User: The target is Ribonuclease T from Actinobacillus pleuropneumoniae serotype 5b.

Target sequence: MTEQVTDYNFLKNRFRGYLPVIIDVETAGLNAQTDALLELAAITVKMDENGYLVPDQKCHFHIQPFEGANINPDSLKFNGIDIDNPLRGAVPENIAIPEMFKMVRRAMKEQGCQRAVIVAHNATFDQAFVQAAVKRINAKRDPFHPFAMFDTATLAGFMYGQTVLVKACQMAKIPFDGKQAHSALYDTEKTTELFCAMVNRLKDLGGFPLVSDSESNV

Starting minibinder: MKKYTEEQRAIVDEFLRLSSENEFQKNDKIRYNFLRRLEKLIDEVDDESDEFYQIAKFYLYKMYKYYGYPPN

Here is the predicted structure of the unmutated complex.
Amino acid sequence: MTEQVTDYNFLKNRFRGYLPVIIDVETAGLNAQTDALLELAAITVKMDENGYLVPDQKCHFHIQPFEGANINPDSLKFNGIDIDNPLRGAVPENIAIPEMFKMVRRAMKEQGCQRAVIVAHNATFDQAFVQAAVKRINAKRDPFHPFAMFDTATLAGFMYGQTVLVKACQMAKIPFDGKQAHSALYDTEKTTELFCAMVNRLKDLGGFPLVSDSESNV
Amino acid sequence: MKKYTEEQRAIVDEFLRLSSENEFQKNDKIRYNFLRRLEKLIDEVDDESDEFYQIAKFYLYKMYKYYGYPPN
């Protein structure tokens, strides 16, 4: 039956069984192996009734630095994070990571997806910190593809000619308040808006795929 | 414990202030001039394990991510 048409308004079909999950981390530095992971936010997506991509579920954790992590006080001042404040509500990585995985697996089941794929702005940075945390805690049942990612910097470069987060948001007509930046939740929400705007813009420009179904299959 | 030169401490403090005031988003000249000064101080450090080098590279990454380089 060569006439069956895949309905790309269902999320399970849009990315060939991959659920995009937008992630942002706040850290004490650049080195995922040695520098503390301090904050994690993740947002899943779904299709609305018209096949537009929208936010679905989210989680947000303040994270206790792992044992022996490097922490520079000036990175904490930049992030606005007081690791010694008990009201911060920080949890260890072995609470935060499994809870994020649980949310992602639930969203995968609801959308009919077989794997999760990280979405982030400069995604190799965030992926490295998440993967390092997964290894440190020996996390089980990781739903994420170990290599695949959607980097919103690359996608925005392609779509708008702008790779930087603030300028990409401007092109997408997404308000960005620089005073709220550096919060994992705020940045994840803005990156989610940006990712959804780019996917939805392609839909508005001619739909997806732009080629015949037989030619678009991977 | 003193880990930075006076100039290094000053640029770190300036970064924190300019970031908190959202000056890097609002003013391309401030961002451009700061980036040039930060990169110059980074280049003066020979040891990548140096604490100023590490925090300065982290700040540079954040500036790239959010605001990018100014034109020229």

All structures and outcomes here are computed predictions rather than measurements.

Does Y66I in the binder favour or disfavour binding?

Advisor: It is predicted to disfavour binding, so the starting design remains the baseline. Binder Tyr66 lies against target Leu165, Phe176 and His182 and hydrogen-bonds to Asp187. Isoleucine keeps only the Phe176 contact and a backbone bond to target Val166, suggesting that the pocket needs tyrosine's reach or hydroxyl.

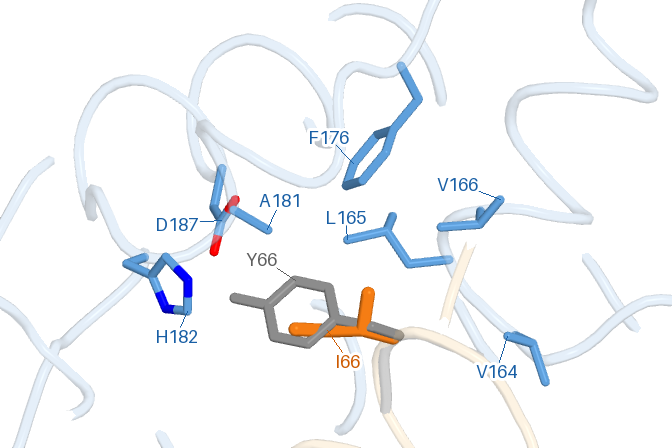
Y66I, with the old side chain gray, the new one orange, and target residues including Leu165, Phe176, His182 and Asp187 blue. Dashes in these pictures mark polar contacts in a single prediction; the text counts only contacts that most of the models share.

User: Does E51D/Y61H help or hurt?

Advisor: It probably hurts predicted binding and is dropped. Binder Tyr61 touches target Leu30, Asn122 and Phe125, and the smaller histidine loses Asn122. Either acid at binder position 51 only grazes target Asn72. This design cannot separate the two effects.

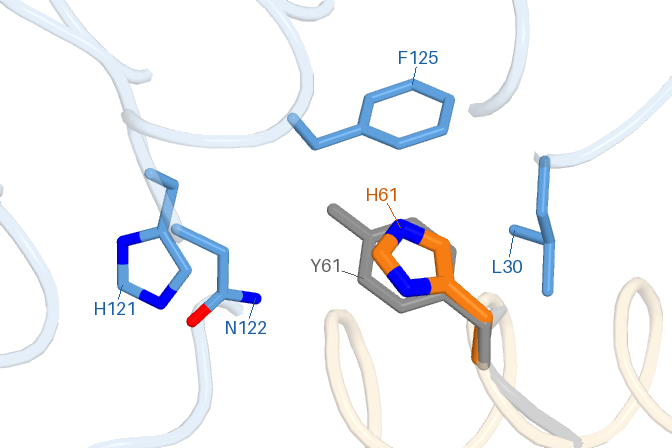
Y61H beside target Leu30, Asn122 and Phe125.

User: Would E21D/K57M/Y61H make a stronger or weaker binder?

Advisor: Slightly weaker, as modelled, so the baseline stands. Binder His61 again misses target Asn122, while the new Asp21 and Met57 hardly reach the target. Binder Lys62 also loses its salt bridge to target Glu26, but no single substitution can be blamed.

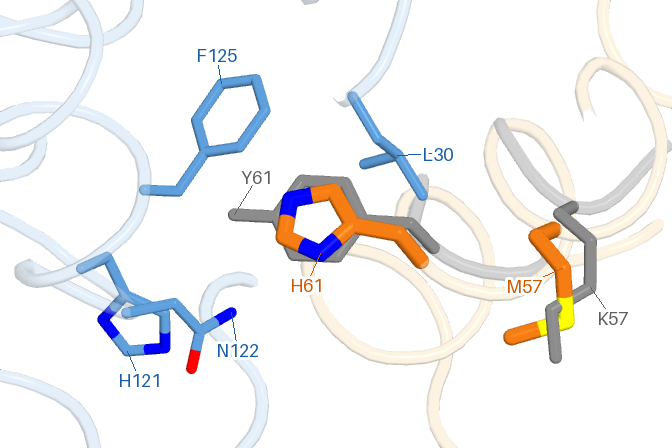
Y61H and K57M with target Leu30, Asn122 and Phe125.

User: What is the verdict on E51D alone: tighter, looser or the same?

Advisor: About the same in the prediction, and it is not kept. Shortening the acid leaves its marginal contact with target Asn72 unchanged. That hints that Y61H, or the pairing, explains the probable loss with E51D/Y61H.

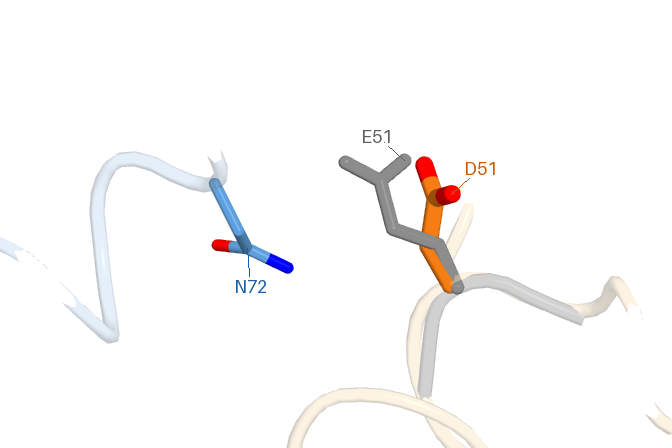
E51D near target Asn72.

User: With G68Y, would the binder hold on more firmly?

Advisor: No, it is expected to hold about as firmly, so Gly68 stays. Like glycine, tyrosine in this binder loop merely brushes target Val164. Binder Tyr69 gains contacts with target Val164 and Lys167, perhaps offset by binder Tyr66 losing its backbone bond to target Val166.

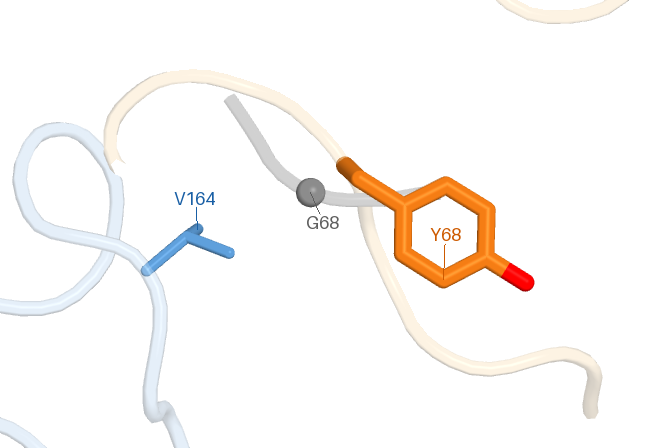
G68Y near target Val164.

User: Does N33D/L38F favour or disfavour binding?

Advisor: It favours predicted binding and becomes the baseline. Both positions lie in the binder's third helix, without lasting target contact before or after. Binder Tyr59 gains packing against target Asp74, but the contacts do little to explain the improvement.

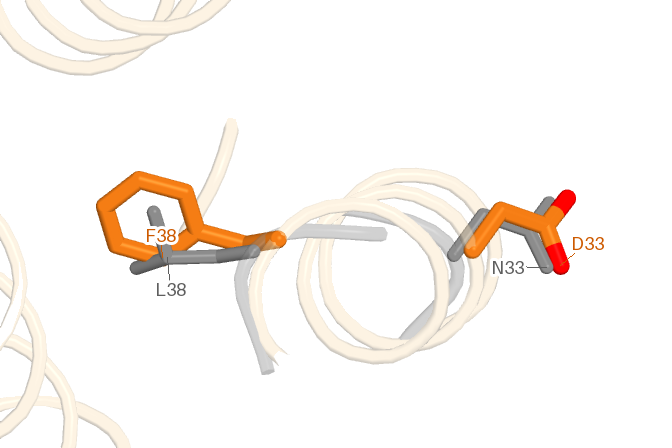
N33D and L38F, with no target residue near enough to draw.

User: Does Y61L help or hurt?

Advisor: It hurts modelled binding, so Tyr61 stays. Leucine still meets target Leu30 and Phe125 but loses Asn122, and binder Lys62 loses its salt bridge to target Glu26. A flat aromatic ring may suit the surface beside Phe125 better than a branched aliphatic chain.

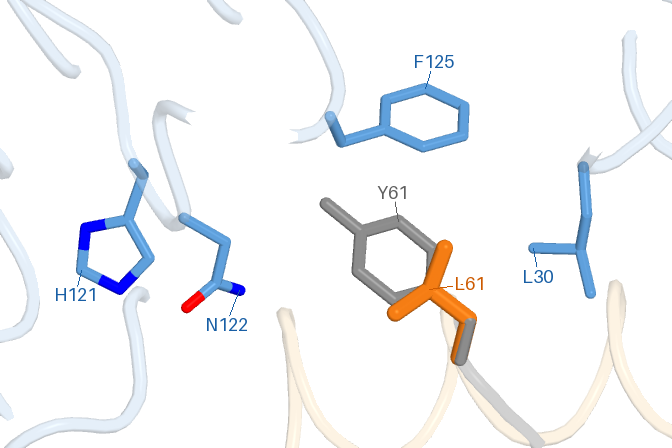
Y61L beside target Leu30, Asn122 and Phe125.

User: Would you call N22D/Y59F/L60K stronger or weaker?

Advisor: Stronger, by prediction, and all three substitutions join the baseline. Binder position 22 trades contact with target Gly178 for a salt bridge to Lys179. Binder Phe59, lacking a hydroxyl, gives up a hydrogen bond to the target's Asp74 backbone but still rests against Asp74 and Phe78. Binder position 60 stays clear of the interface. The new charge pair may contribute, though its effect is not isolated.

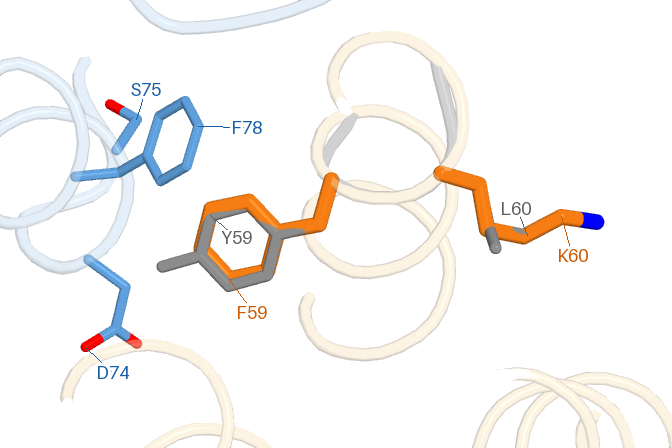
Y59F and L60K with target Asp74, Ser75 and Phe78.

User: Is binding with Q25Y/E51N/Y64M tighter, looser or the same?

Advisor: Computed binding is about the same, and the baseline holds. Binder Tyr25 meets target Gly178 as glutamine does, while positions 51 and 64 remain peripheral. Binder Asp22 loses its bridge to target Lys179, which suggests that pairing is dispensable.

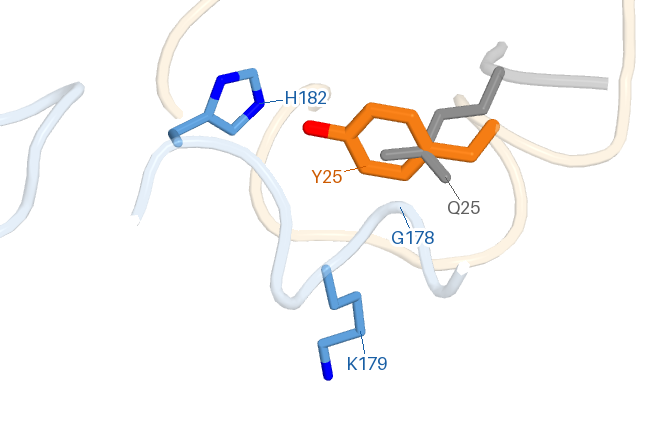
Q25Y near target Gly178, Lys179 and His182.

User: Would K65V give a firmer hold?

Advisor: No, a slightly less firm one is predicted, so Lys65 stays. This binder lysine forms a salt bridge with target Asp24 and lies against His121. Short, uncharged valine loses both but keeps the backbone bond to target Leu165, which may limit the cost.

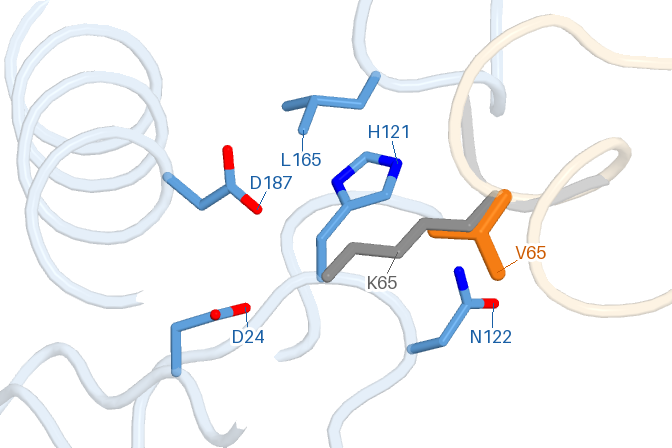
K65V with target Asp24, His121 and Leu165.

User: Is Y4K/F15W favourable or unfavourable for binding?

Advisor: Unfavourable in the model, and it is set aside. Binder Tyr4 hydrogen-bonds to target Asn72 and Asp74, whereas lysine finds no stable partner. Binder Trp15 touches target Phe78 as phenylalanine does. The lost bonds are a plausible cause, though tryptophan's bulk could also matter.

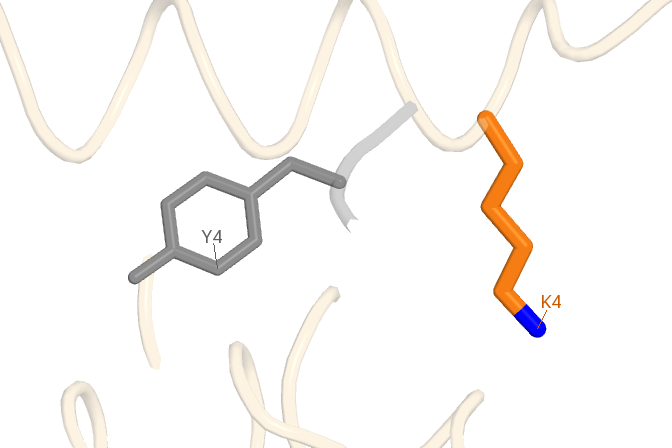
Y4K, with the old binder laid onto the new pose and no target residue near enough to draw.

User: Does K2P help or hurt?

Advisor: It helps predicted binding slightly and enters the baseline. Binder Lys2 has no persistent target contact, while proline settles against target Pro73. The gain may come from this small nonpolar contact or from a stiffer loop.

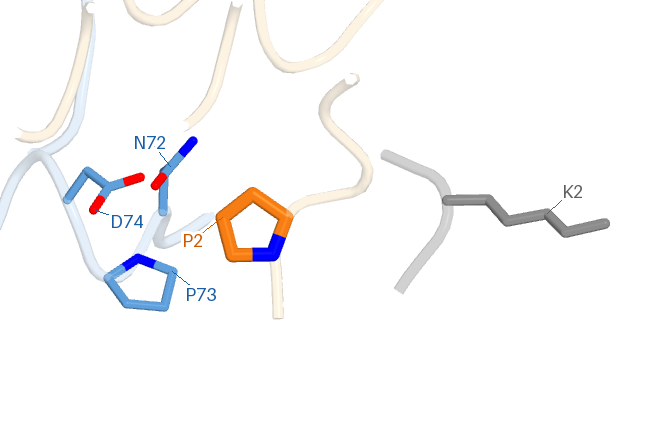
K2P near target Asn72, Pro73 and Asp74, with the old binder laid onto the new pose.

User: Would P2A/Q25M/Y61G be stronger or weaker?

Advisor: Weaker, as computed, so the baseline is unchanged. Binder Ala2 loses target Pro73, and binder Met25 loses target Gly178. Glycine at binder position 61 gives up target Leu30, Asn122 and Phe125 entirely. Removing that ring is plausibly costly, but all three substitutions shed packing.

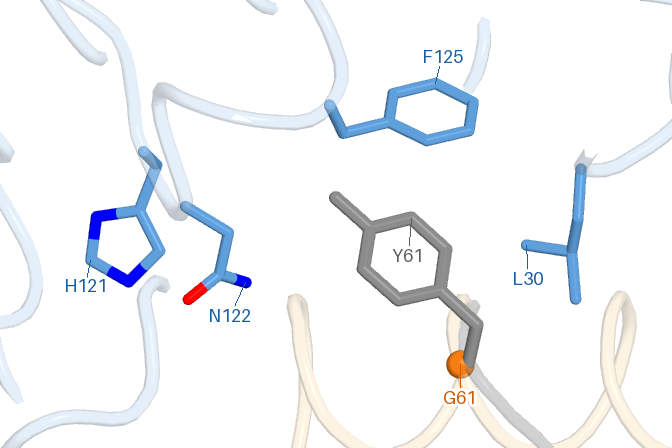
Y61G beside target Leu30, Asn122 and Phe125.

User: And F58G/K62I/Y67E: tighter, looser or the same?

Advisor: Far looser by prediction, and it is discarded. Removing binder Phe58's ring sacrifices packing with target Gly29, Leu30 and Ser75. Binder Ile62 still touches target Phe78 but cannot replace lysine's bridge to Glu26. Binder Glu67 loses tyrosine's packing with target Val166 and its backbone bond to Lys167. The damage runs along the binder's fourth helix, and each substitution's share is unknown.

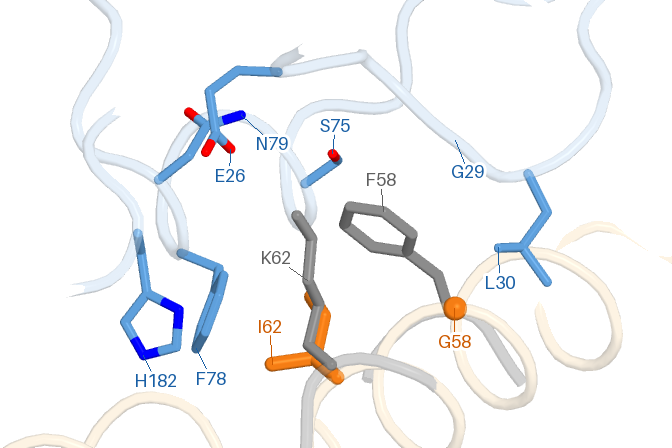
F58G and K62I with target Glu26, Gly29, Leu30, Ser75 and Phe78.

User: Would Y61H alone hold the target more firmly?

Advisor: No, about as firmly in the model, and Tyr61 stays. Histidine keeps target Leu30 and Phe125 and loses Asn122, just as leucine does, yet leucine fares worse. Ring shape may therefore matter more than reaching Asn122. The earlier His61 results could reflect their accompanying substitutions or their different baseline.

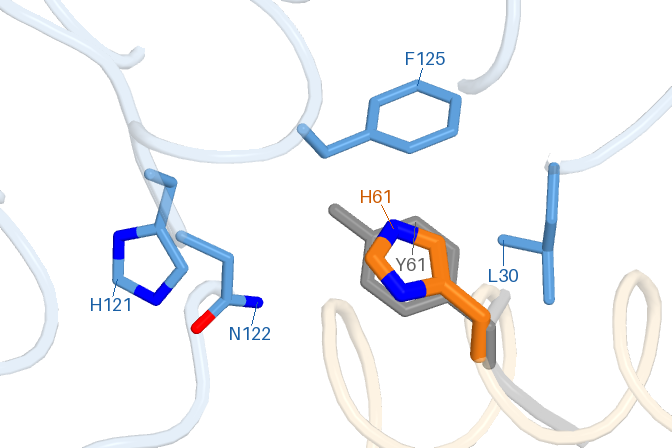
Y61H with target Leu30, His121, Asn122 and Phe125.

User: Does Y64I favour or disfavour binding?

Advisor: It is predicted to do neither and is not carried forward. Binder Tyr64 rests against target Val164, which isoleucine only skims, so that packing seems to contribute little.

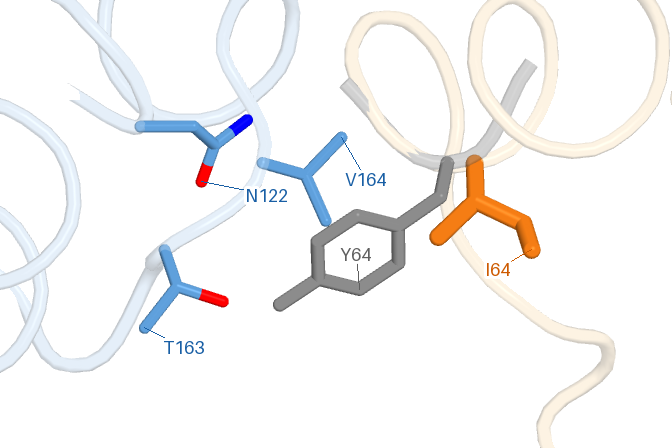
Y64I near target Asn122, Thr163 and Val164.

User: Which design is best overall, and what does this target want?

Advisor: The best carries K2P/N22D/N33D/L38F/Y59F/L60K. It is predicted to bind far better than the start, with a confidently modelled interface.

Its sequence: MPKYTEEQRAIVDEFLRLSSEDEFQKNDKIRYDFLRRFEKLIDEVDDESDEFYQIAKFFKYKMYKYYGYPPN

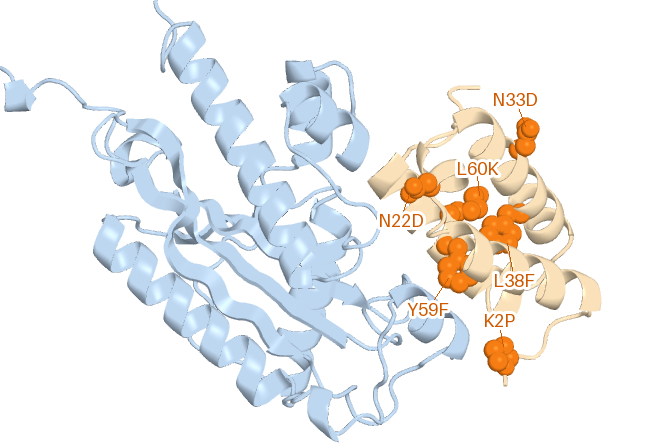
The final complex, with the target pale blue, the binder pale orange and side chains that differ from the start as orange spheres.

The predictions favour an interface built on the binder's fourth helix. They prefer tyrosine at 66, reaching target Phe176, His182 and Asp187, and an aromatic ring at 61 against target Leu30 and Phe125. Lysine at 65 offers a modest advantage opposite target Asp24. Binder Phe58, Lys62 and Tyr67 matter as a group, supplying aromatic packing and a positive partner for target Glu26.

Nearer the binder's N-terminus, the predictions slightly favour Pro2 against target Pro73 and appear to favour Tyr4 bonding to target Asn72 and Asp74. Hydrophobic binder residues Phe15, Leu16, Phe59 and Met63 surround target Phe78, though none is tested alone. N33D/L38F and N22D/Y59F/L60K are supported only as sets, while binder positions 51, 64 and 68 tolerate the single substitutions tried without gain.

The changes to avoid, on these predictions, are replacing the binder's rings at 61 or 66 with aliphatic chains, cutting interface aromatics down to glycine, and removing the lysines that face the target's acids.